# Minibinder design against a DUF4325 domain-containing protein

Target sequence: MENTVKIKKRYLFFRKEAKKILRDIFKIKNEQKNLKNIYLDFLQVAFISRSFSDELLNTINYLESQGVLVDIINLKPNLKKLINRVEKIKEKIQKETGLGVVDK

Starting binder: PDLLEDILRGRFSQESFTRFVDRLPERLERERPGPSALERKKEAFRARVREIVERHGGEISPEAREALANLQEGHEFFIEEAMQ

In silico complex, binder last:
Amino acid sequence: MENTVKIKKRYLFFRKEAKKILRDIFKIKNEQKNLKNIYLDFLQVAFISRSFSDELLNTINYLESQGVLVDIINLKPNLKKLINRVEKIKEKIQKETGLGVVDK
Amino acid sequence: PDLLEDILRGRFSQESFTRFVDRLPERLERERPGPSALERKKEAFRARVREIVERHGGEISPEAREALANLQEGHEFFIEEAMQ
């Protein structure tokens, strides 16, 4: 796929690594006028932390708000379970704080 | 280990975490620990991280606390894979 960002690191521990992915995507977006889909290829990734996962989900949500759909491909099943758990935790926190809770 | 002390002092990097995790499968393959030994390794590392946090309490920056948690997550993940 022509709009694919290959993740070159075997392990992803820090939020700043997700923020770098965002910057890499914006470089592609600046080079391609009508970019609407990006694929993140996690084939080489053997582990991700919960803090990275949280920031990655924030990054995906932000890009979708900007009209860019982000799909994660080649993600190992045990890592998919981890991301899903982080996503559920984020949704629970949002629900418990309610809509219209203080702006961040 | 030196990495935990480096984290306390703010002297750590993605490369140091990568080296730590890369060496773990090699060590486990060489030692061939049984299931109870693997569980003890997981618990011992968790206890060491807890001891460090308790001993240094308010002196540990939020960044260092997060780094310790991240390292423990990685260690636990690969220990659990070895138990399977």

All structures and binding outcomes here were computed, not measured.

## Round 1: F12H + Q14H

Binder Phe12, in a loop, lay against target Phe14. Binder Gln14, in helix 2, touched target Phe14 and hydrogen-bonded to Glu17. With F12H + Q14H, the binder was predicted to hold the target more firmly, and it became the running best.

His12 kept the Phe14 contact. His14 kept the hydrogen bond but now met target Lys9 and Phe13 instead of Phe14. Histidine offers both a flat ring and polar atoms, which may suit this mixed surface, though neither change was isolated.

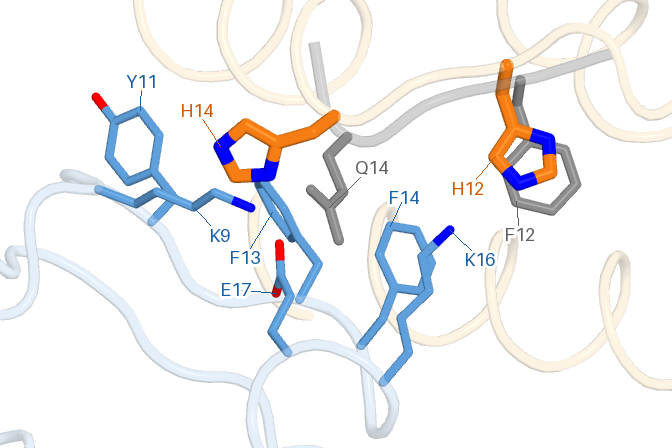
F12H and Q14H near target Lys9, Phe13, Phe14 and Glu17, with old side chains gray, new ones orange and target residues blue. Dashes in these pictures mark polar contacts in a single prediction; some don't hold up in repeat predictions, and the text doesn't count them.

## Round 2: F78Y

Binder Phe78, in helix 4, rested against target Tyr11 and Phe47. Carrying F78Y, the binder was predicted to bind far worse than the running best.

No reliable bound arrangement emerged. The added hydroxyl may have lacked room or a polar partner between these aromatic residues.

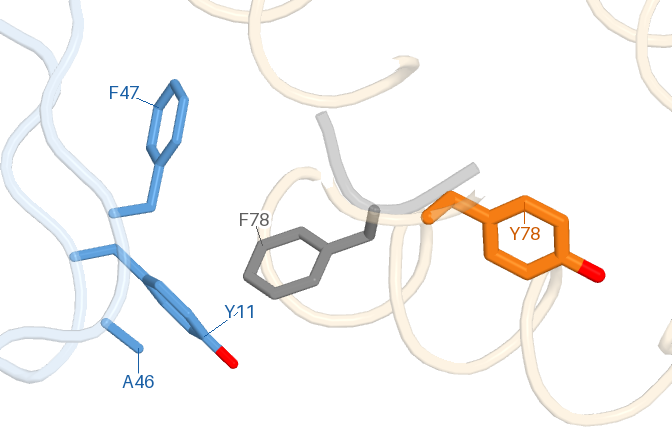
F78Y, laid onto the earlier design's pose, near target Tyr11, Ala46 and Phe47.

## Round 3: H12N

Binder His12 leaned on target Phe14. Once H12N was in the sequence, predicted affinity was much lower.

Asn12 made no lasting contact, and binder His14 lost target Lys9. A short amide probably could not replace a ring against Phe14.

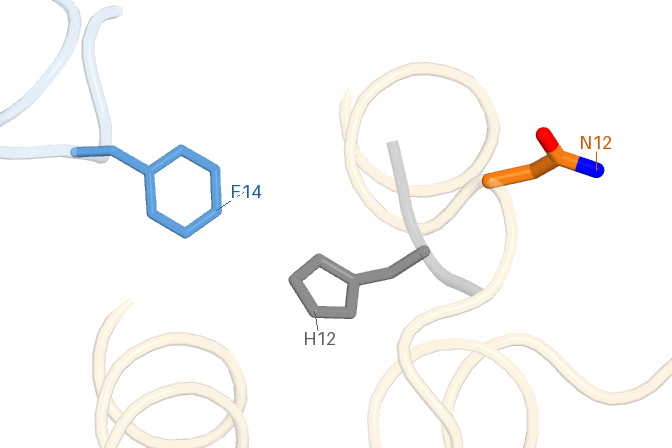
H12N beside target Phe14.

## Round 4: G74A

Binder Gly74, in helix 4, only grazed target Phe47. G74A was computed to be favorable for binding and was carried forward.

Ala74 sat against Phe47, and binder His14 gained a hydrogen bond to the backbone of target Tyr11. The methyl group likely filled a small gap, and alanine also favors helices more than glycine does.

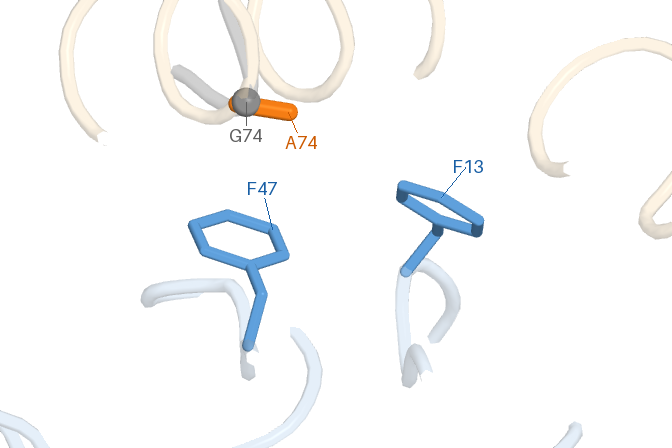
G74A near target Phe13 and Phe47.

## Round 5: F17Y + D22N + F77Y

In helix 2, binder Phe17 touched target Phe13 and Phe14, while binder Asp22 made a salt bridge with target Arg10 and a hydrogen bond to Tyr11. In helix 4, binder Phe77 covered target Phe47, Asn78 and Leu79. The modelled grip of this variant neither tightened nor loosened appreciably, so the running best stayed.

Tyr17 kept both contacts, and Asn22 kept the hydrogen bond without the salt bridge. Tyr77 and binder Glu81 both lost target Asn78. The retained ring contacts may have sufficed, or gains and losses may have cancelled.

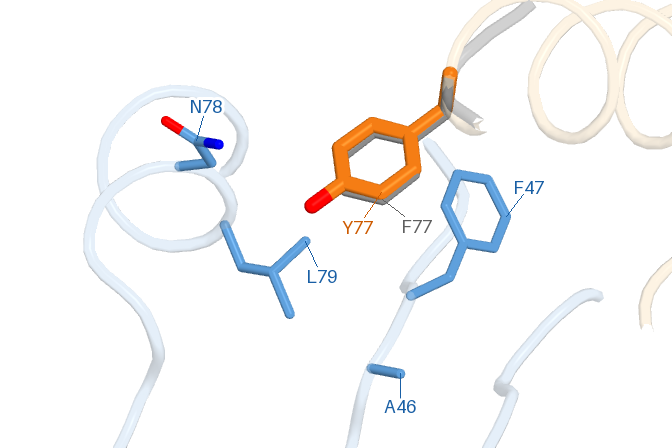
F77Y near target Phe47, Asn78 and Leu79.

## Round 6: E73Q

Binder Glu73, in helix 4, formed a salt bridge with target Arg50 and hydrogen-bonded to its backbone. Per the model, E73Q probably left recognition of the target intact. It was not adopted.

Gln73 kept the backbone bond and added contacts with target Phe47 and Ser49, which perhaps offset the lost salt bridge.

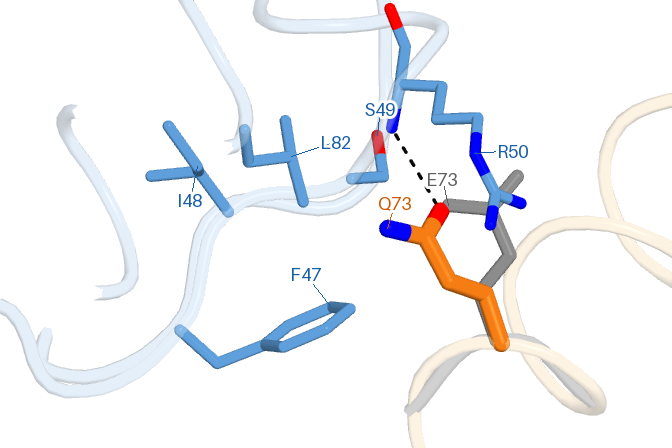
E73Q near target Phe47, Ser49 and Arg50.

## Round 7: F17D + T18F + N70E

Binder Phe17 lay against target Phe13 and Phe14, and binder Thr18 against Tyr11. Binder Asn70, in helix 4, hydrogen-bonded to target Ser51 and the Phe13 backbone. With these changes, the binder was predicted to hold the target far less firmly.

The complex could not be modelled with confidence. Any change could have been responsible: Asp17 brought charge to an aromatic patch, Phe18 added bulk, and Glu70 lacked asparagine's hydrogen-bond donor.

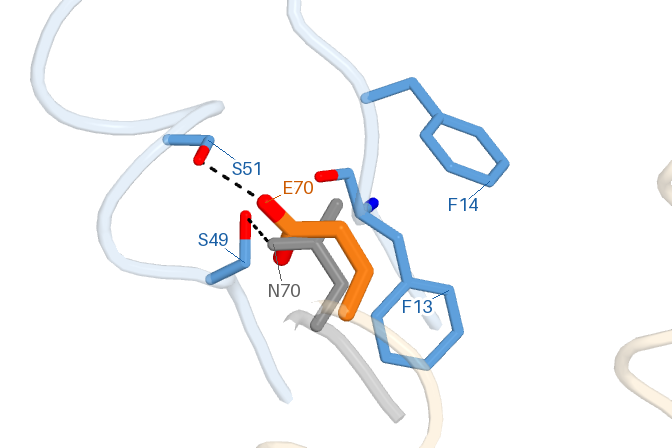
N70E near target Phe13, Phe14, Ser49 and Ser51.

## Round 8: H12K

Binder His12 bordered the ring of target Phe14. Carrying H12K, the binder was expected to bind worse than the running best.

Lys12 still reached Phe14, but a flexible chain probably matched it less well than a flat ring, consistent with round 3.

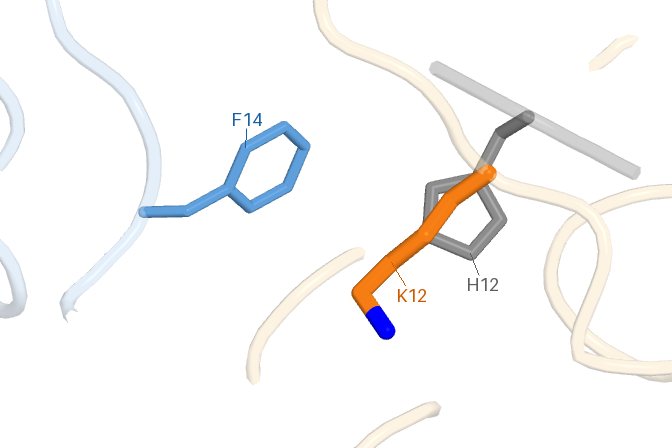
H12K beside target Phe14.

## Round 9: D22Y

Binder Asp22 paired with target Arg10 and hydrogen-bonded to Tyr11. Once D22Y was in the sequence, computed affinity was lower.

Tyr22 lost both interactions and only brushed Tyr11. Since Asn22 was tolerated in round 5, a compact side chain bonding to Tyr11 may matter more than the charge.

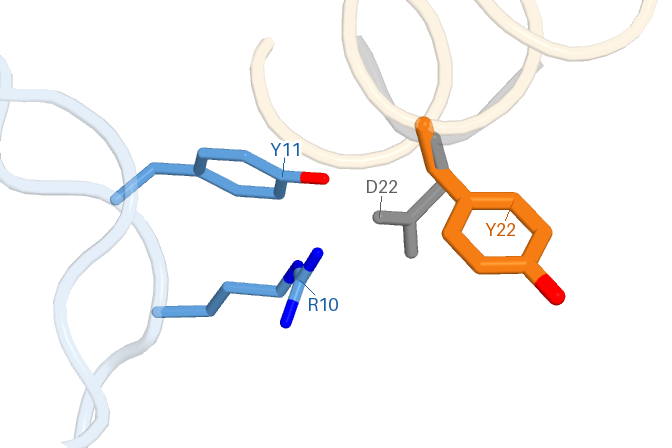
D22Y near target Arg10 and Tyr11.

## Round 10: F17Y + T18I

Binder Phe17 contacted target Phe13 and Phe14, and binder Thr18 contacted Tyr11. F17Y + T18I was predicted to be strongly unfavorable for binding.

Both new residues kept those partners, but binder His12 lost target Phe14, which now met binder Glu66 and Ala67. Binder His14 lost target Lys9 and the Tyr11 backbone bond. Tyr17 had been tolerated in round 5, making Ile18 the likelier cause of this shift, though it was not tested alone.

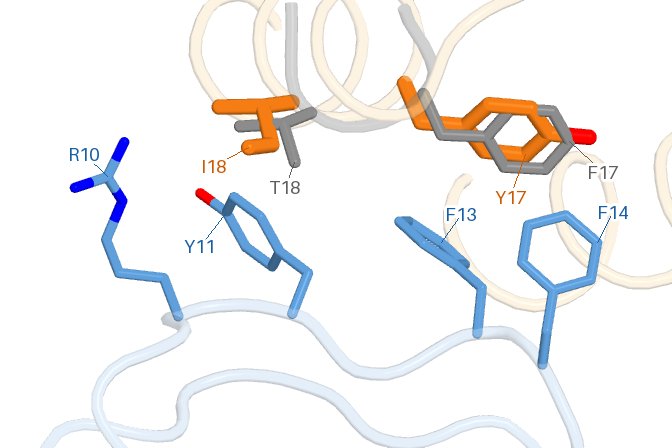
F17Y and T18I near target Tyr11, Phe13 and Phe14.

## Round 11: E66T + F77M

Binder Glu66, in helix 4, touched target Arg15 and Ser51, while binder Phe77 spanned target Phe47, Asn78 and Leu79. The modelled grip of the E66T + F77M variant loosened.

Thr66 scarcely reached Ser51, and Met77 kept only Phe47. That target residue gained binder Glu73 but lost binder Phe78. Both replacements covered less surface, and either could explain the decline.

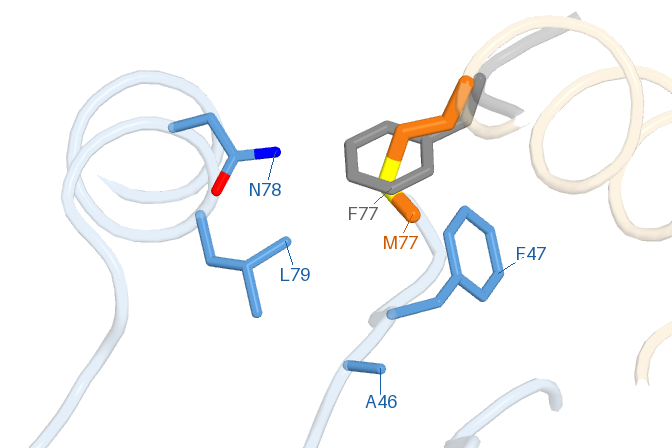
F77M near target Phe47, Asn78 and Leu79.

## Round 12: E73K + F77W + E81Q

Binder Glu73 bonded to target Arg50, and binder Phe77 lay across target Phe47, Asn78 and Leu79. Binder Glu81, also in helix 4, hydrogen-bonded to target Asn78. Per the model, these changes probably impaired recognition severely.

Trp77 kept all its contacts, but Gln81 only skimmed Asn78 and Lys73 lost Arg50. Repulsion between lysine and arginine was a plausible cause, though not an isolated one.

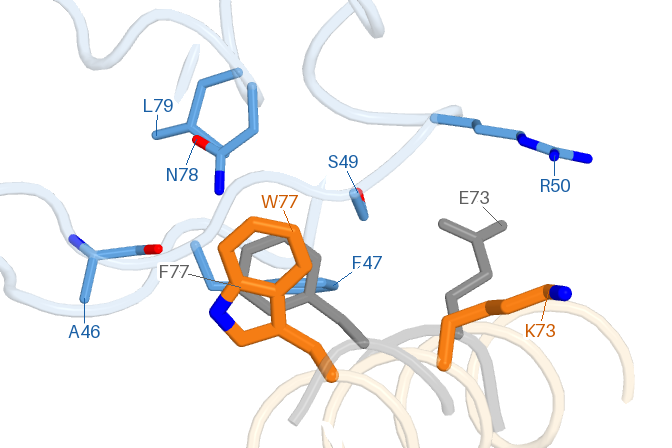
E73K and F77W near target Phe47, Arg50, Asn78 and Leu79.

## Round 13: F17L + F78W + E81Y

Binder Phe17 met target Phe13 and Phe14, binder Phe78 met Tyr11 and Phe47, and binder Glu81 bonded to Asn78. With these changes, the binder was predicted to hold the target much less firmly.

Leu17 kept its partners, but Trp78 found no stable contact and Tyr81 hardly reached Asn78. Target Phe14 again moved from binder His12 to Glu66 and Ala67, and Glu66 lost target Ser51. Tryptophan may have been too large at position 78, although the other changes could have contributed.

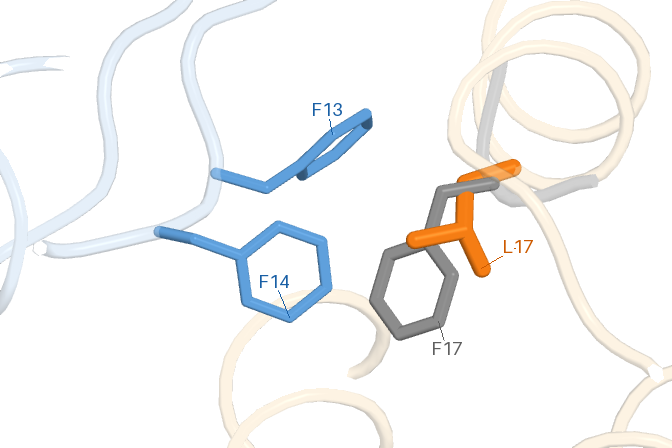
F17L near target Phe13 and Phe14.

## Round 14: P25L + E73Q + E81Q

Binder Pro25, in helix 2, had no persistent target contact. Binder Glu73 bonded to target Arg50, and binder Glu81 to target Asn78. Carrying these changes, the binder was predicted to bind better than the running best and replaced it.

Leu25 lightly touched target Tyr11, Gln73 repeated its round 6 contacts, and Gln81 lost the hydrogen bond. Binder Phe78 gained target Ala46. E73Q alone had been neutral, and the contacts did not clearly explain the gain. Replacing proline may have steadied helix 2.

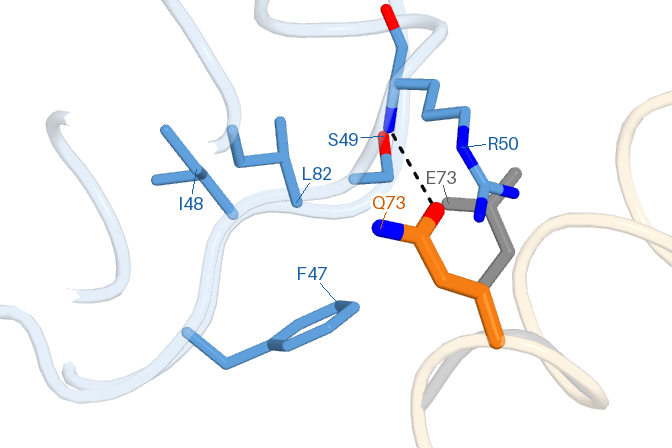
E73Q near target Phe47, Ser49 and Arg50.

## Round 15: F77W

Binder Phe77 rested on target Phe47, Asn78 and Leu79. Once F77W was in the sequence, predicted affinity was essentially unchanged, and phenylalanine was retained.

Trp77 touched the same residues, suggesting room for a larger ring but no benefit from it. This pointed further toward E73K as the problem in round 12.

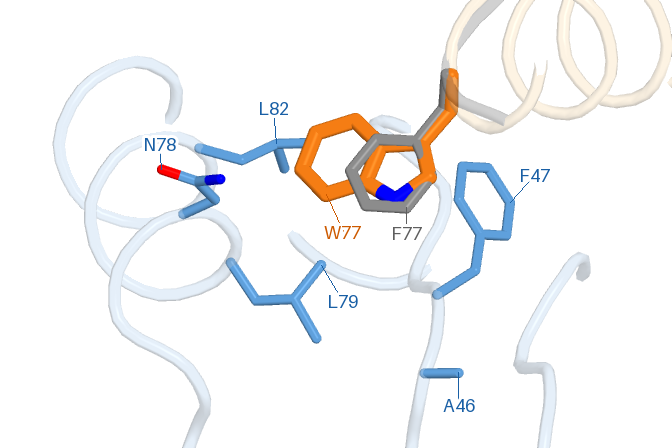
F77W near target Phe47, Asn78 and Leu79.

## Round 16: E66D + Q73N + F78H

Binder Glu66 made a salt bridge with target Arg15 and a hydrogen bond to Ser51. Binder Gln73 touched target Phe47, Ser49 and Arg50, and binder Phe78 touched Tyr11, Ala46 and Phe47. The combination was computed to be highly unfavorable for binding.

Asp66 lost Arg15, Asn73 lost Ser49, and His78 kept only Phe47. Binder Gln81 gained a hydrogen bond to target Asn78, while binder His14 no longer lay against target Glu17. Shorter reach and a more polar ring probably thinned the interface, but the effects could not be separated.

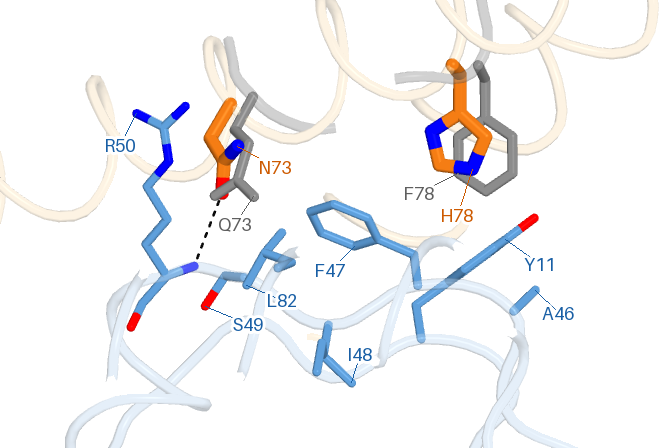
Q73N and F78H near target Tyr11, Phe47, Ser49 and Arg50.

## Final design

The best design came from round 14 and carried F12H + Q14H + P25L + E73Q + G74A + E81Q. It was predicted to bind far better than the starting binder, with a confidently modelled interface.

Final sequence: PDLLEDILRGRHSHESFTRFVDRLLERLERERPGPSALERKKEAFRARVREIVERHGGEISPEAREALANLQQAHEFFIEQAMQ

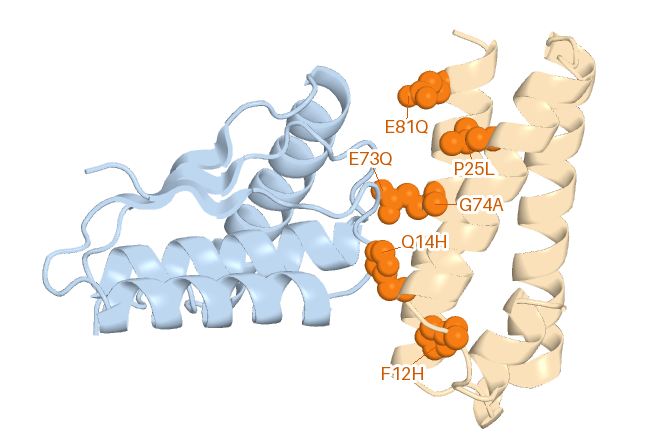
The final complex, with the target pale blue, the binder pale orange and side chains that differ from the start shown as orange spheres.

## What the target wants

The predictions favored a binder that covered target Tyr11, Phe13, Phe14 and Phe47 with well-fitted side chains: a ring at binder position 12, phenylalanine at 17 and 78, threonine at 18, valine at 21, alanine at 74 and an aromatic at 77.

Around that core, they favored binder His14 for target Glu17 and the Tyr11 backbone, Asp22 for target Arg10 and Tyr11, Glu66 for target Arg15 and Ser51, and Asn70 for target Ser51 and the Phe13 backbone. Binder position 73 accepted glutamine or glutamate against target Arg50.

Single changes argued against asparagine or lysine at binder position 12 and tyrosine at 22 or 78. Combined changes, less conclusively, argued against bulk at 18, shorter side chains at 66, positive charge at 73 and other rings at 78.